Side-chain preferences of a minibinder against TodT

The target is the response regulator protein TodT from Burkholderiaceae, possibly a single domain of it: MPVPAKIVCVIDDEPSVRRSTGALIRSLGWGAAFFSSAEGFMAHPSNSDYDCLICDIALEAISGVELLRQLRAAGLHTPCIFVTAHATPHCREEARQHGAVCILDKPVDPDDLVGWLSRVLNTAS

The starting design is a 63-residue minibinder: SLMRKLRRFLIFSRFVLLELGLLIEEEIKKMPEDPEGAAAAIEEAIKEAIQTIKDFYNNFVKP

The site is mostly helical. One stretch of TodT supplies Ser16, Ser20 and Thr21, the nonpolar Ala23 and Leu24, and the basic Arg19 and Arg26. Beside it, a loop carrying Val108 and Asp109 leads into a helix with Pro110, Asp111, Leu113 and Val114. The binder meets this surface with Lys5, Arg8, Phe12, Phe15 and Glu19 from its first helix, and Gln51, Thr52, Asp55, Phe56, Asn59 and Phe60 from its second.

All structures and outcomes here are predicted by a model, and none is measured. Each trial mutates the reference, the best design up to that point.

Trial 1, F60N, is a large predicted loss. The binder's Phe60 lies between the two parts of the site, touching TodT's Ser20, Thr21 and Leu24 on one side and Val108, Pro110 and Leu113 on the other. With asparagine, the model cannot place the binder reliably. A short amide probably leaves much of that space unfilled.

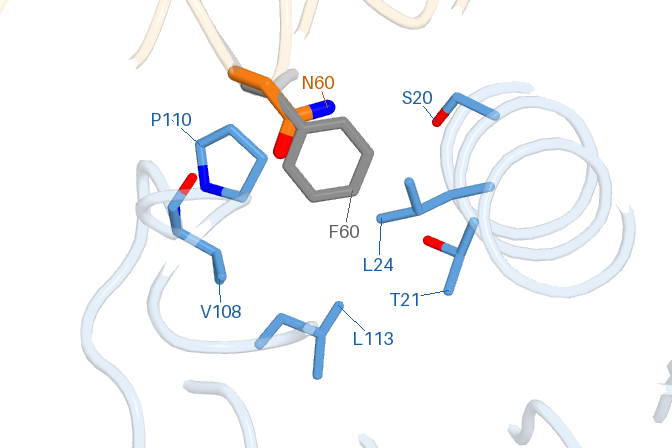
F60N laid onto the reference pose, with the old side chain gray, the new one orange, and target residues including Thr21, Leu24 and Pro110 blue. Here and below, any dashes link polar atoms that lie close in one sampled model; the text goes by what most predictions agree on, which may be fewer bonds.

In trial 2, N59I makes the design far less likely to bind, by the model. The binder's Asn59 hydrogen-bonds to the target's Ser20 and to the backbone of its Ser16. The variant has no dependable pose, but an isoleucine side chain can make neither bond, which is the likely cost.

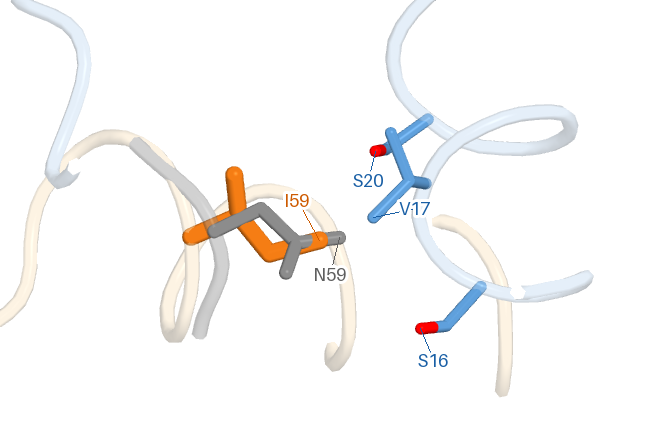
N59I beside target residues Ser16, Val17 and Ser20.

Trial 3, F60I, ranks far worse than the reference, and the binder's placement becomes uncertain. Hydrophobicity alone appears insufficient here. A short, branched side chain presumably cannot span the gap from the target's Thr21 to its Leu113 as the flat ring does.

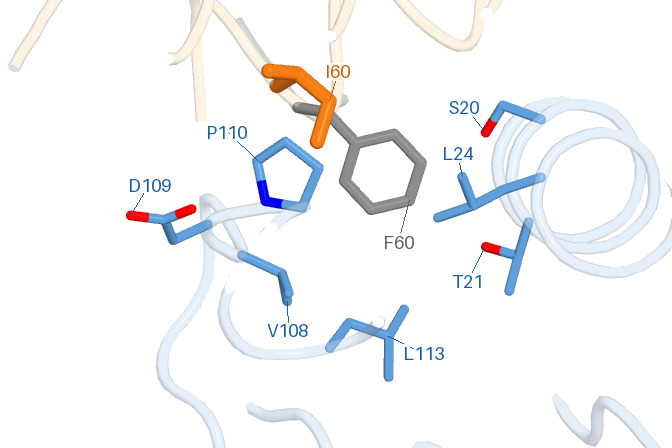
F60I superimposed on the reference pose, among target residues including Thr21, Val108, Pro110 and Leu113.

F56I, in trial 4, is predicted to be tolerated, ranking about level with the reference. The binder's Phe56 rests on the target's Leu24 and Pro110, whereas isoleucine lies against Ser20 and Ala23. Its neighbors adjust: the binder's Phe12 trades TodT's Ala23 for Pro110, Asp55 gains packing against TodT's Arg19, and Phe60 loses TodT's Leu113. These exchanges seem to cancel, and the mutation is not kept.

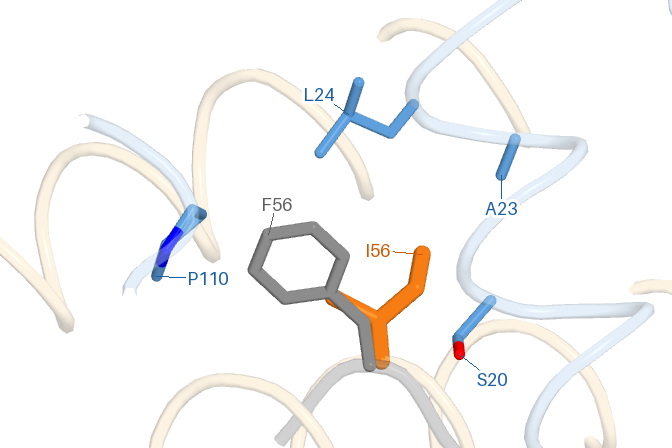
F56I with target residues Ser20, Ala23, Leu24 and Pro110.

Trial 5 introduces N59L, which is expected to give a much weaker binder. No reliable complex emerges. Leucine is close to asparagine in shape and lacks isoleucine's branching next to the backbone, so the shared result points to the missing hydrogen bonds with the target's Ser16 and Ser20.

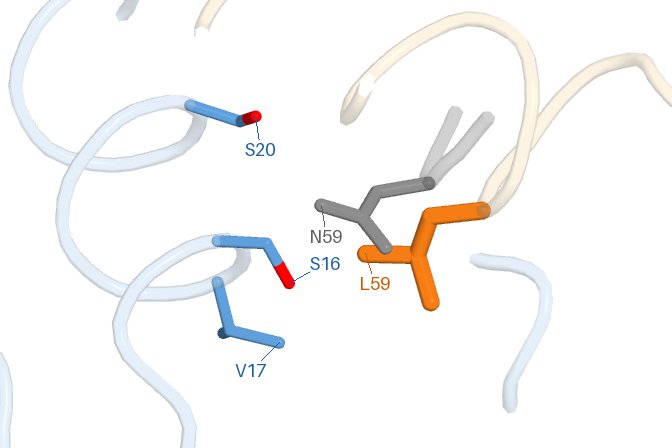
N59L next to the target's Ser16, Val17 and Ser20.

In trial 6, T52W is predicted to be severely damaging. The binder's Thr52 sits against the target's Arg19, which also pairs with the binder's Asp55. A bulky indole might crowd that arrangement, although the variant's pose is too uncertain to show it.

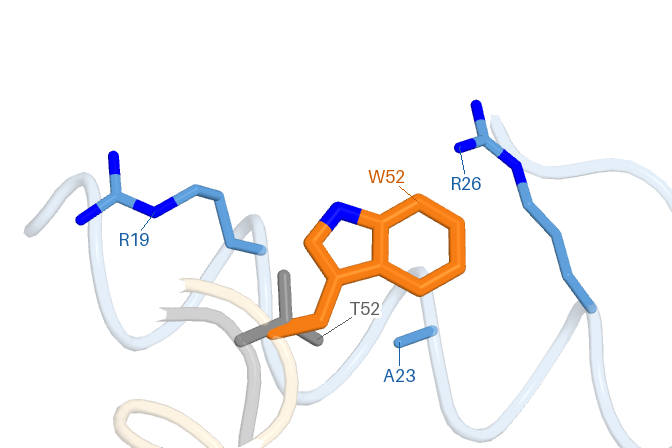
T52W with target residues Arg19, Ala23 and Arg26.

Trial 7, F56R, brings a large predicted loss and leaves the binder without a settled position. The ring that covers the target's Leu24 and Pro110 gives way to a long, charged side chain. Since isoleucine is tolerated here, the likely trouble is the cost of taking a charge out of water and setting it against nonpolar surface.

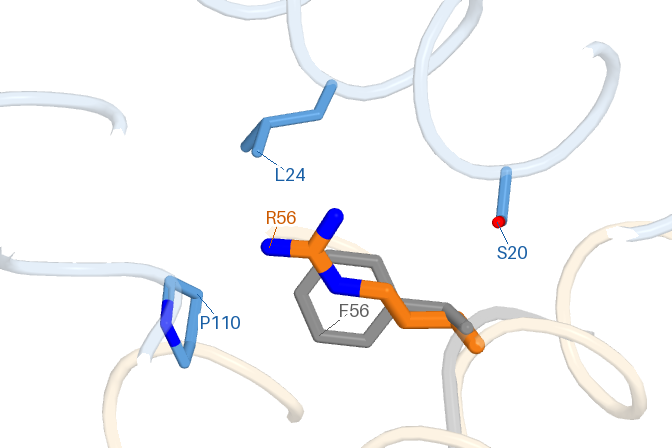
F56R laid onto the reference pose, near target residues Ser20, Leu24 and Pro110.

With F60H, trial 8 ranks far worse. Histidine hydrogen-bonds to the backbone of the target's Val108 and still touches Pro110, but the packing against Ser20, Thr21, Leu24 and Leu113 is gone. Elsewhere, the binder's Arg4 gains a salt bridge to the target's Asp109. The new polar contacts apparently do not repay what the smaller ring leaves uncovered.

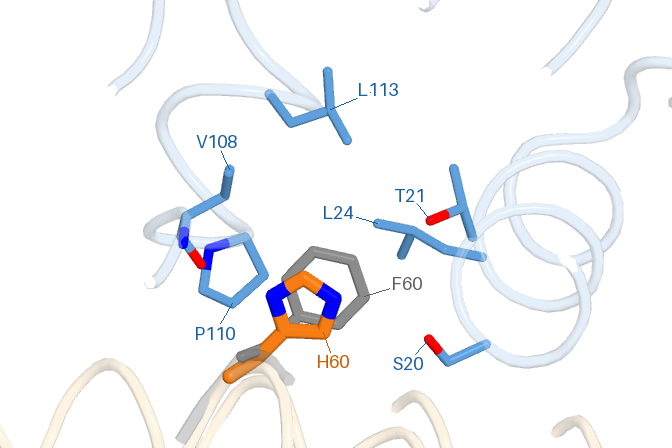
F60H among target residues Ser20, Thr21, Leu24, Val108, Pro110 and Leu113.

Trial 9, F15H, is less likely to bind, by the model. On the binder's first helix, Phe15 lies against the target's Arg26 and Ser27, and histidine keeps only Ser27. An arginine offers a broad surface to a phenyl ring, and the smaller, more polar imidazole probably makes poorer use of it.

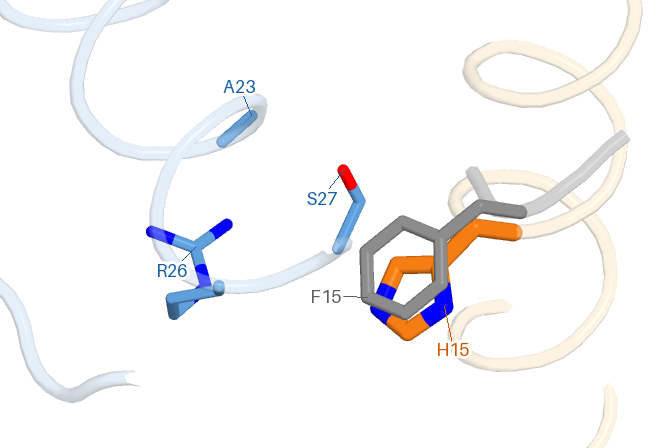
F15H beside target residues Ala23, Arg26 and Ser27.

F60S, in trial 10, is a heavy predicted loss. The model finds no convincing way to seat the variant. Serine would leave nearly all of the ring's space between the target's Thr21 and Pro110 vacant, consistent with a need for bulk at this position.

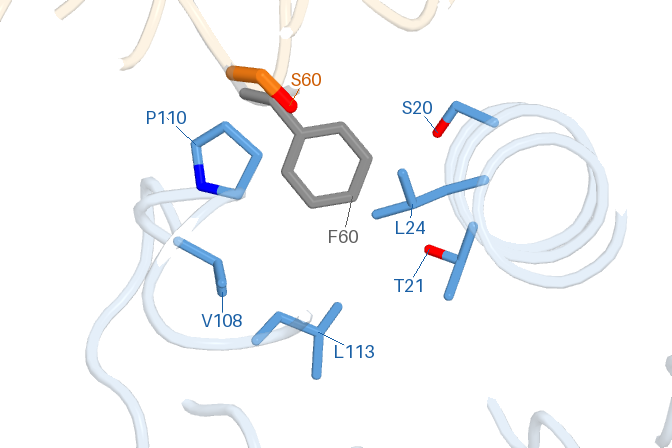
F60S overlaid on the reference pose, with target residues including Ser20, Thr21, Pro110 and Leu113.

Trial 11, E27Q, is a predicted gain and becomes the reference. Position 27 is on the binder's first helix, and neither glutamate nor glutamine there makes lasting contact with TodT. The mutation removes a negative charge with little change in size, but the contacts do not explain the result.

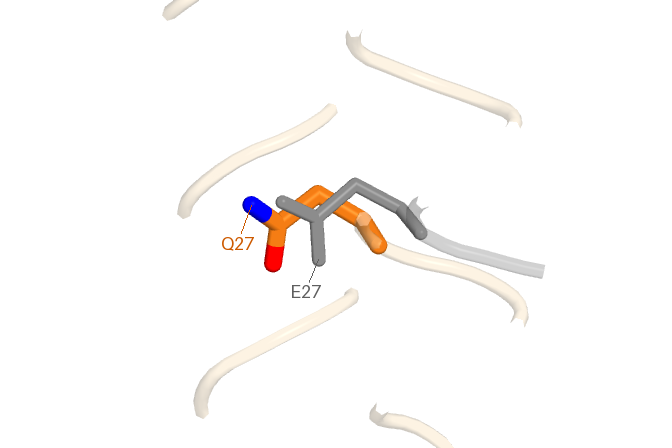
E27Q on the binder, with no target residue near enough to be drawn.

In trial 12, F60Y is predicted to be advantageous, and the reference becomes E27Q/F60Y. Tyrosine keeps phenylalanine's packing against the target's Val108, Pro110 and Leu113, and turns the contact with Thr21 into a hydrogen bond. It gives up the target's Ser20, which the binder's Phe56 now touches. The likely advantage is that tyrosine adds a polar partner for Thr21 while retaining the six-membered ring, whereas histidine's hydrogen bond comes at the expense of packing.

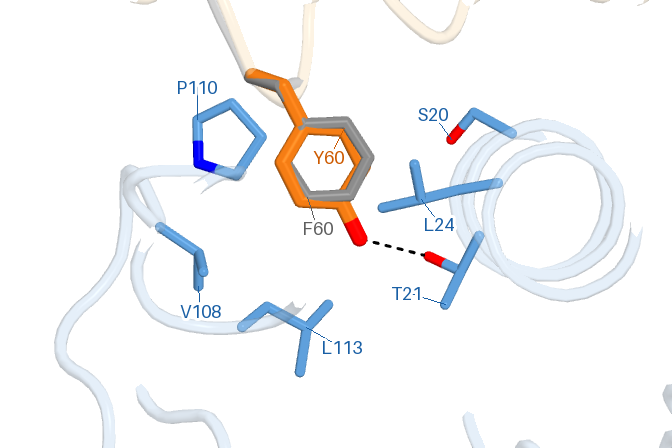
F60Y among target residues Ser20, Thr21, Leu24, Val108, Pro110 and Leu113.

Trial 13 makes R8K and is expected to give a weaker binder. Like the binder's Arg8, lysine touches the target's Pro110 and forms a salt bridge with Asp111, against which it also packs. However, the binder's Phe56 loses the target's Ser20 and Pro110, while its Tyr60 picks up Ser20. With the charge pair intact, arginine's reach and flat guanidinium group may matter for the surrounding fit.

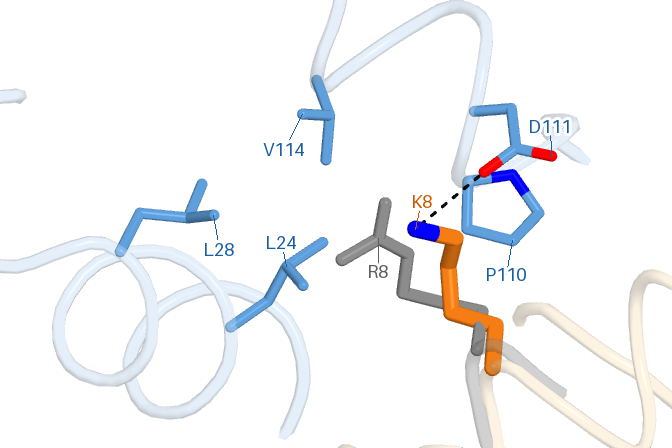
R8K with target residues Leu24, Leu28, Pro110, Asp111 and Val114.

F15L, in trial 14, ranks far below the reference. Leucine keeps the position hydrophobic, yet the binder can no longer be placed with confidence. Taken with the milder loss for histidine, this suggests that the surface of the target's Arg26 and Ser27 suits a flat aromatic ring.

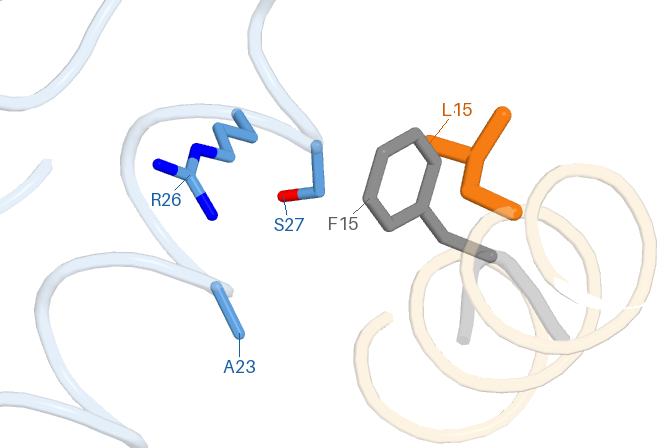
F15L near the target's Ala23, Arg26 and Ser27.

Trial 15 repeats T52W, now on E27Q/F60Y, and the predicted loss is again large. There is no trustworthy pose to inspect. The mutations gained since trial 6 do not rescue it, as would be expected if tryptophan is too bulky beside the target's Arg19.

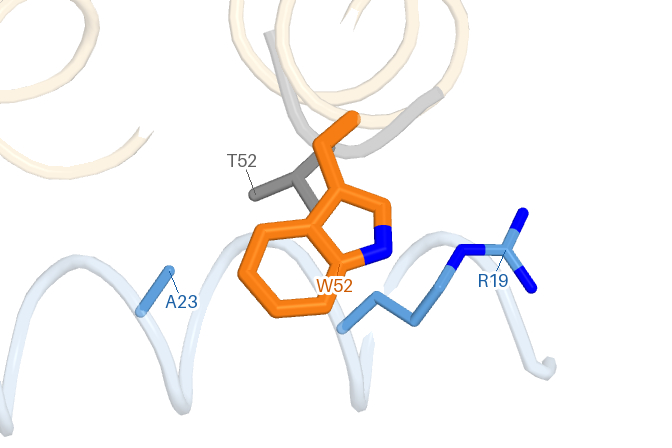
T52W beside target residues Arg19 and Ala23.

In trial 16, E48D leaves the ranking essentially unchanged and is not carried forward. In the reference, Glu48 on the binder's second helix forms a salt bridge with the target's Arg19, and the shorter aspartate only grazes that residue. The bridge seems to contribute little, perhaps because the arginine already has the binder's Asp55 as a partner.

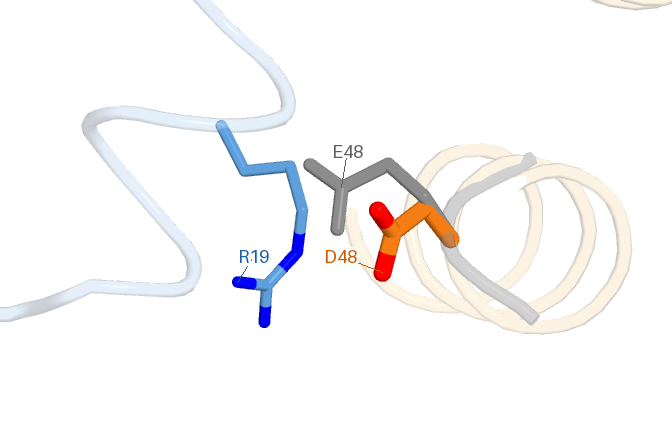
E48D with the target's Arg19.

Trial 17, E19K, is much less likely to bind, by the model. The binder's Glu19 forms a salt bridge with the target's Arg26, while lysine finds no stable contact. The target's Ser20 also passes from the binder's Phe56 to its Tyr60. The charge reversal is the probable cause, since it removes an attraction and brings like charges near each other.

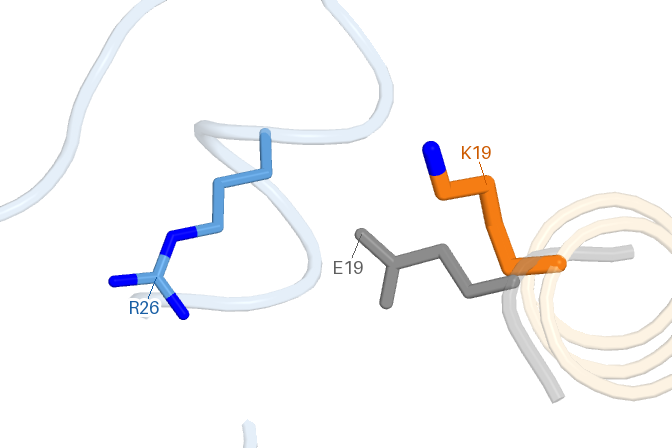
E19K with the target's Arg26.

D55N, in trial 18, is predicted to be highly damaging. The binder's Asp55 touches the target's Ser16 and forms a salt bridge with Arg19, and with asparagine the model settles on no clear binding mode. The two side chains are nearly the same size, so the negative charge is probably what matters.

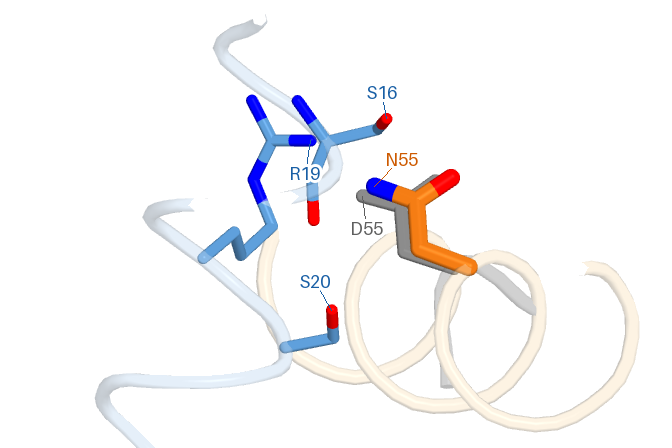
D55N laid onto the reference pose, with target residues Ser16, Arg19 and Ser20.

Trial 19, F12V, ranks better and is kept. On the binder's first helix, valine touches the target's Ala23 and Leu24 just as phenylalanine does. In addition, the binder's Arg8 now reaches the target's Leu24, and its Tyr60 touches the target's Ser20. The smaller side chain may cover this patch well enough while letting its neighbors settle closer.

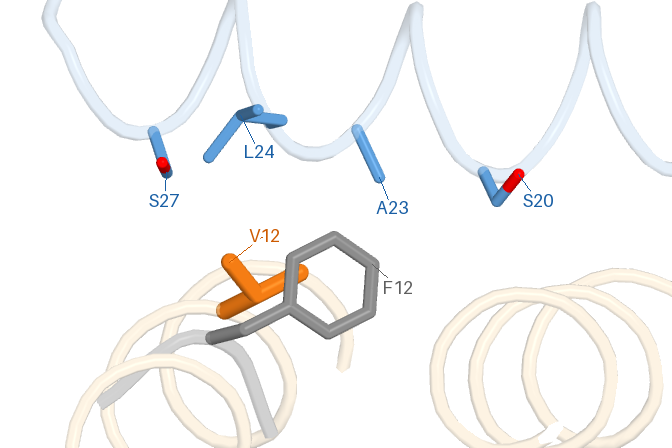
F12V with target residues Ser20, Ala23, Leu24 and Ser27.

The best design overall is F12V/E27Q/F60Y, which ranks far better than the start and has a confidently predicted interface: SLMRKLRRFLIVSRFVLLELGLLIEEQIKKMPEDPEGAAAAIEEAIKEAIQTIKDFYNNYVKP

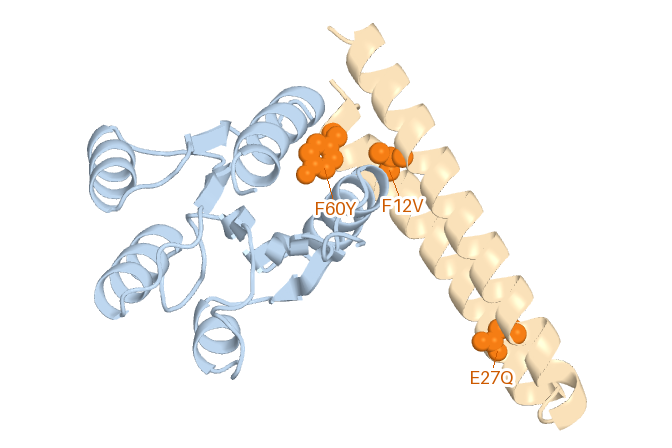
The whole final complex, with TodT pale blue, the binder pale orange, and the side chains that differ from the start as orange spheres.

The predictions favor a nonpolar center with specific polar partners around it. Binder position 60 calls for a large aromatic ring against the target's Val108, Pro110 and Leu113, and tyrosine, which also hydrogen-bonds to Thr21, is the best of those tried. Binder position 56 accepts phenylalanine or isoleucine, while position 12 does better with valine than phenylalanine over the target's Ala23 and Leu24. Binder position 15 favors phenylalanine against the target's Arg26 and Ser27.

Around that center, the model prefers the binder's Asn59 for hydrogen bonds to TodT's Ser16 and Ser20, its Asp55 and Glu19 opposite TodT's Arg19 and Arg26, and its Arg8 opposite TodT's Asp111. On the binder, either acid serves at position 48, and glutamine outranks glutamate at 27 for no evident structural reason. The changes to avoid, by these predictions, are a smaller side chain at 60 or 15, an aliphatic one at 59, arginine at 56, tryptophan at 52, lysine at 8, and neutralizing the charge at 55 or reversing it at 19.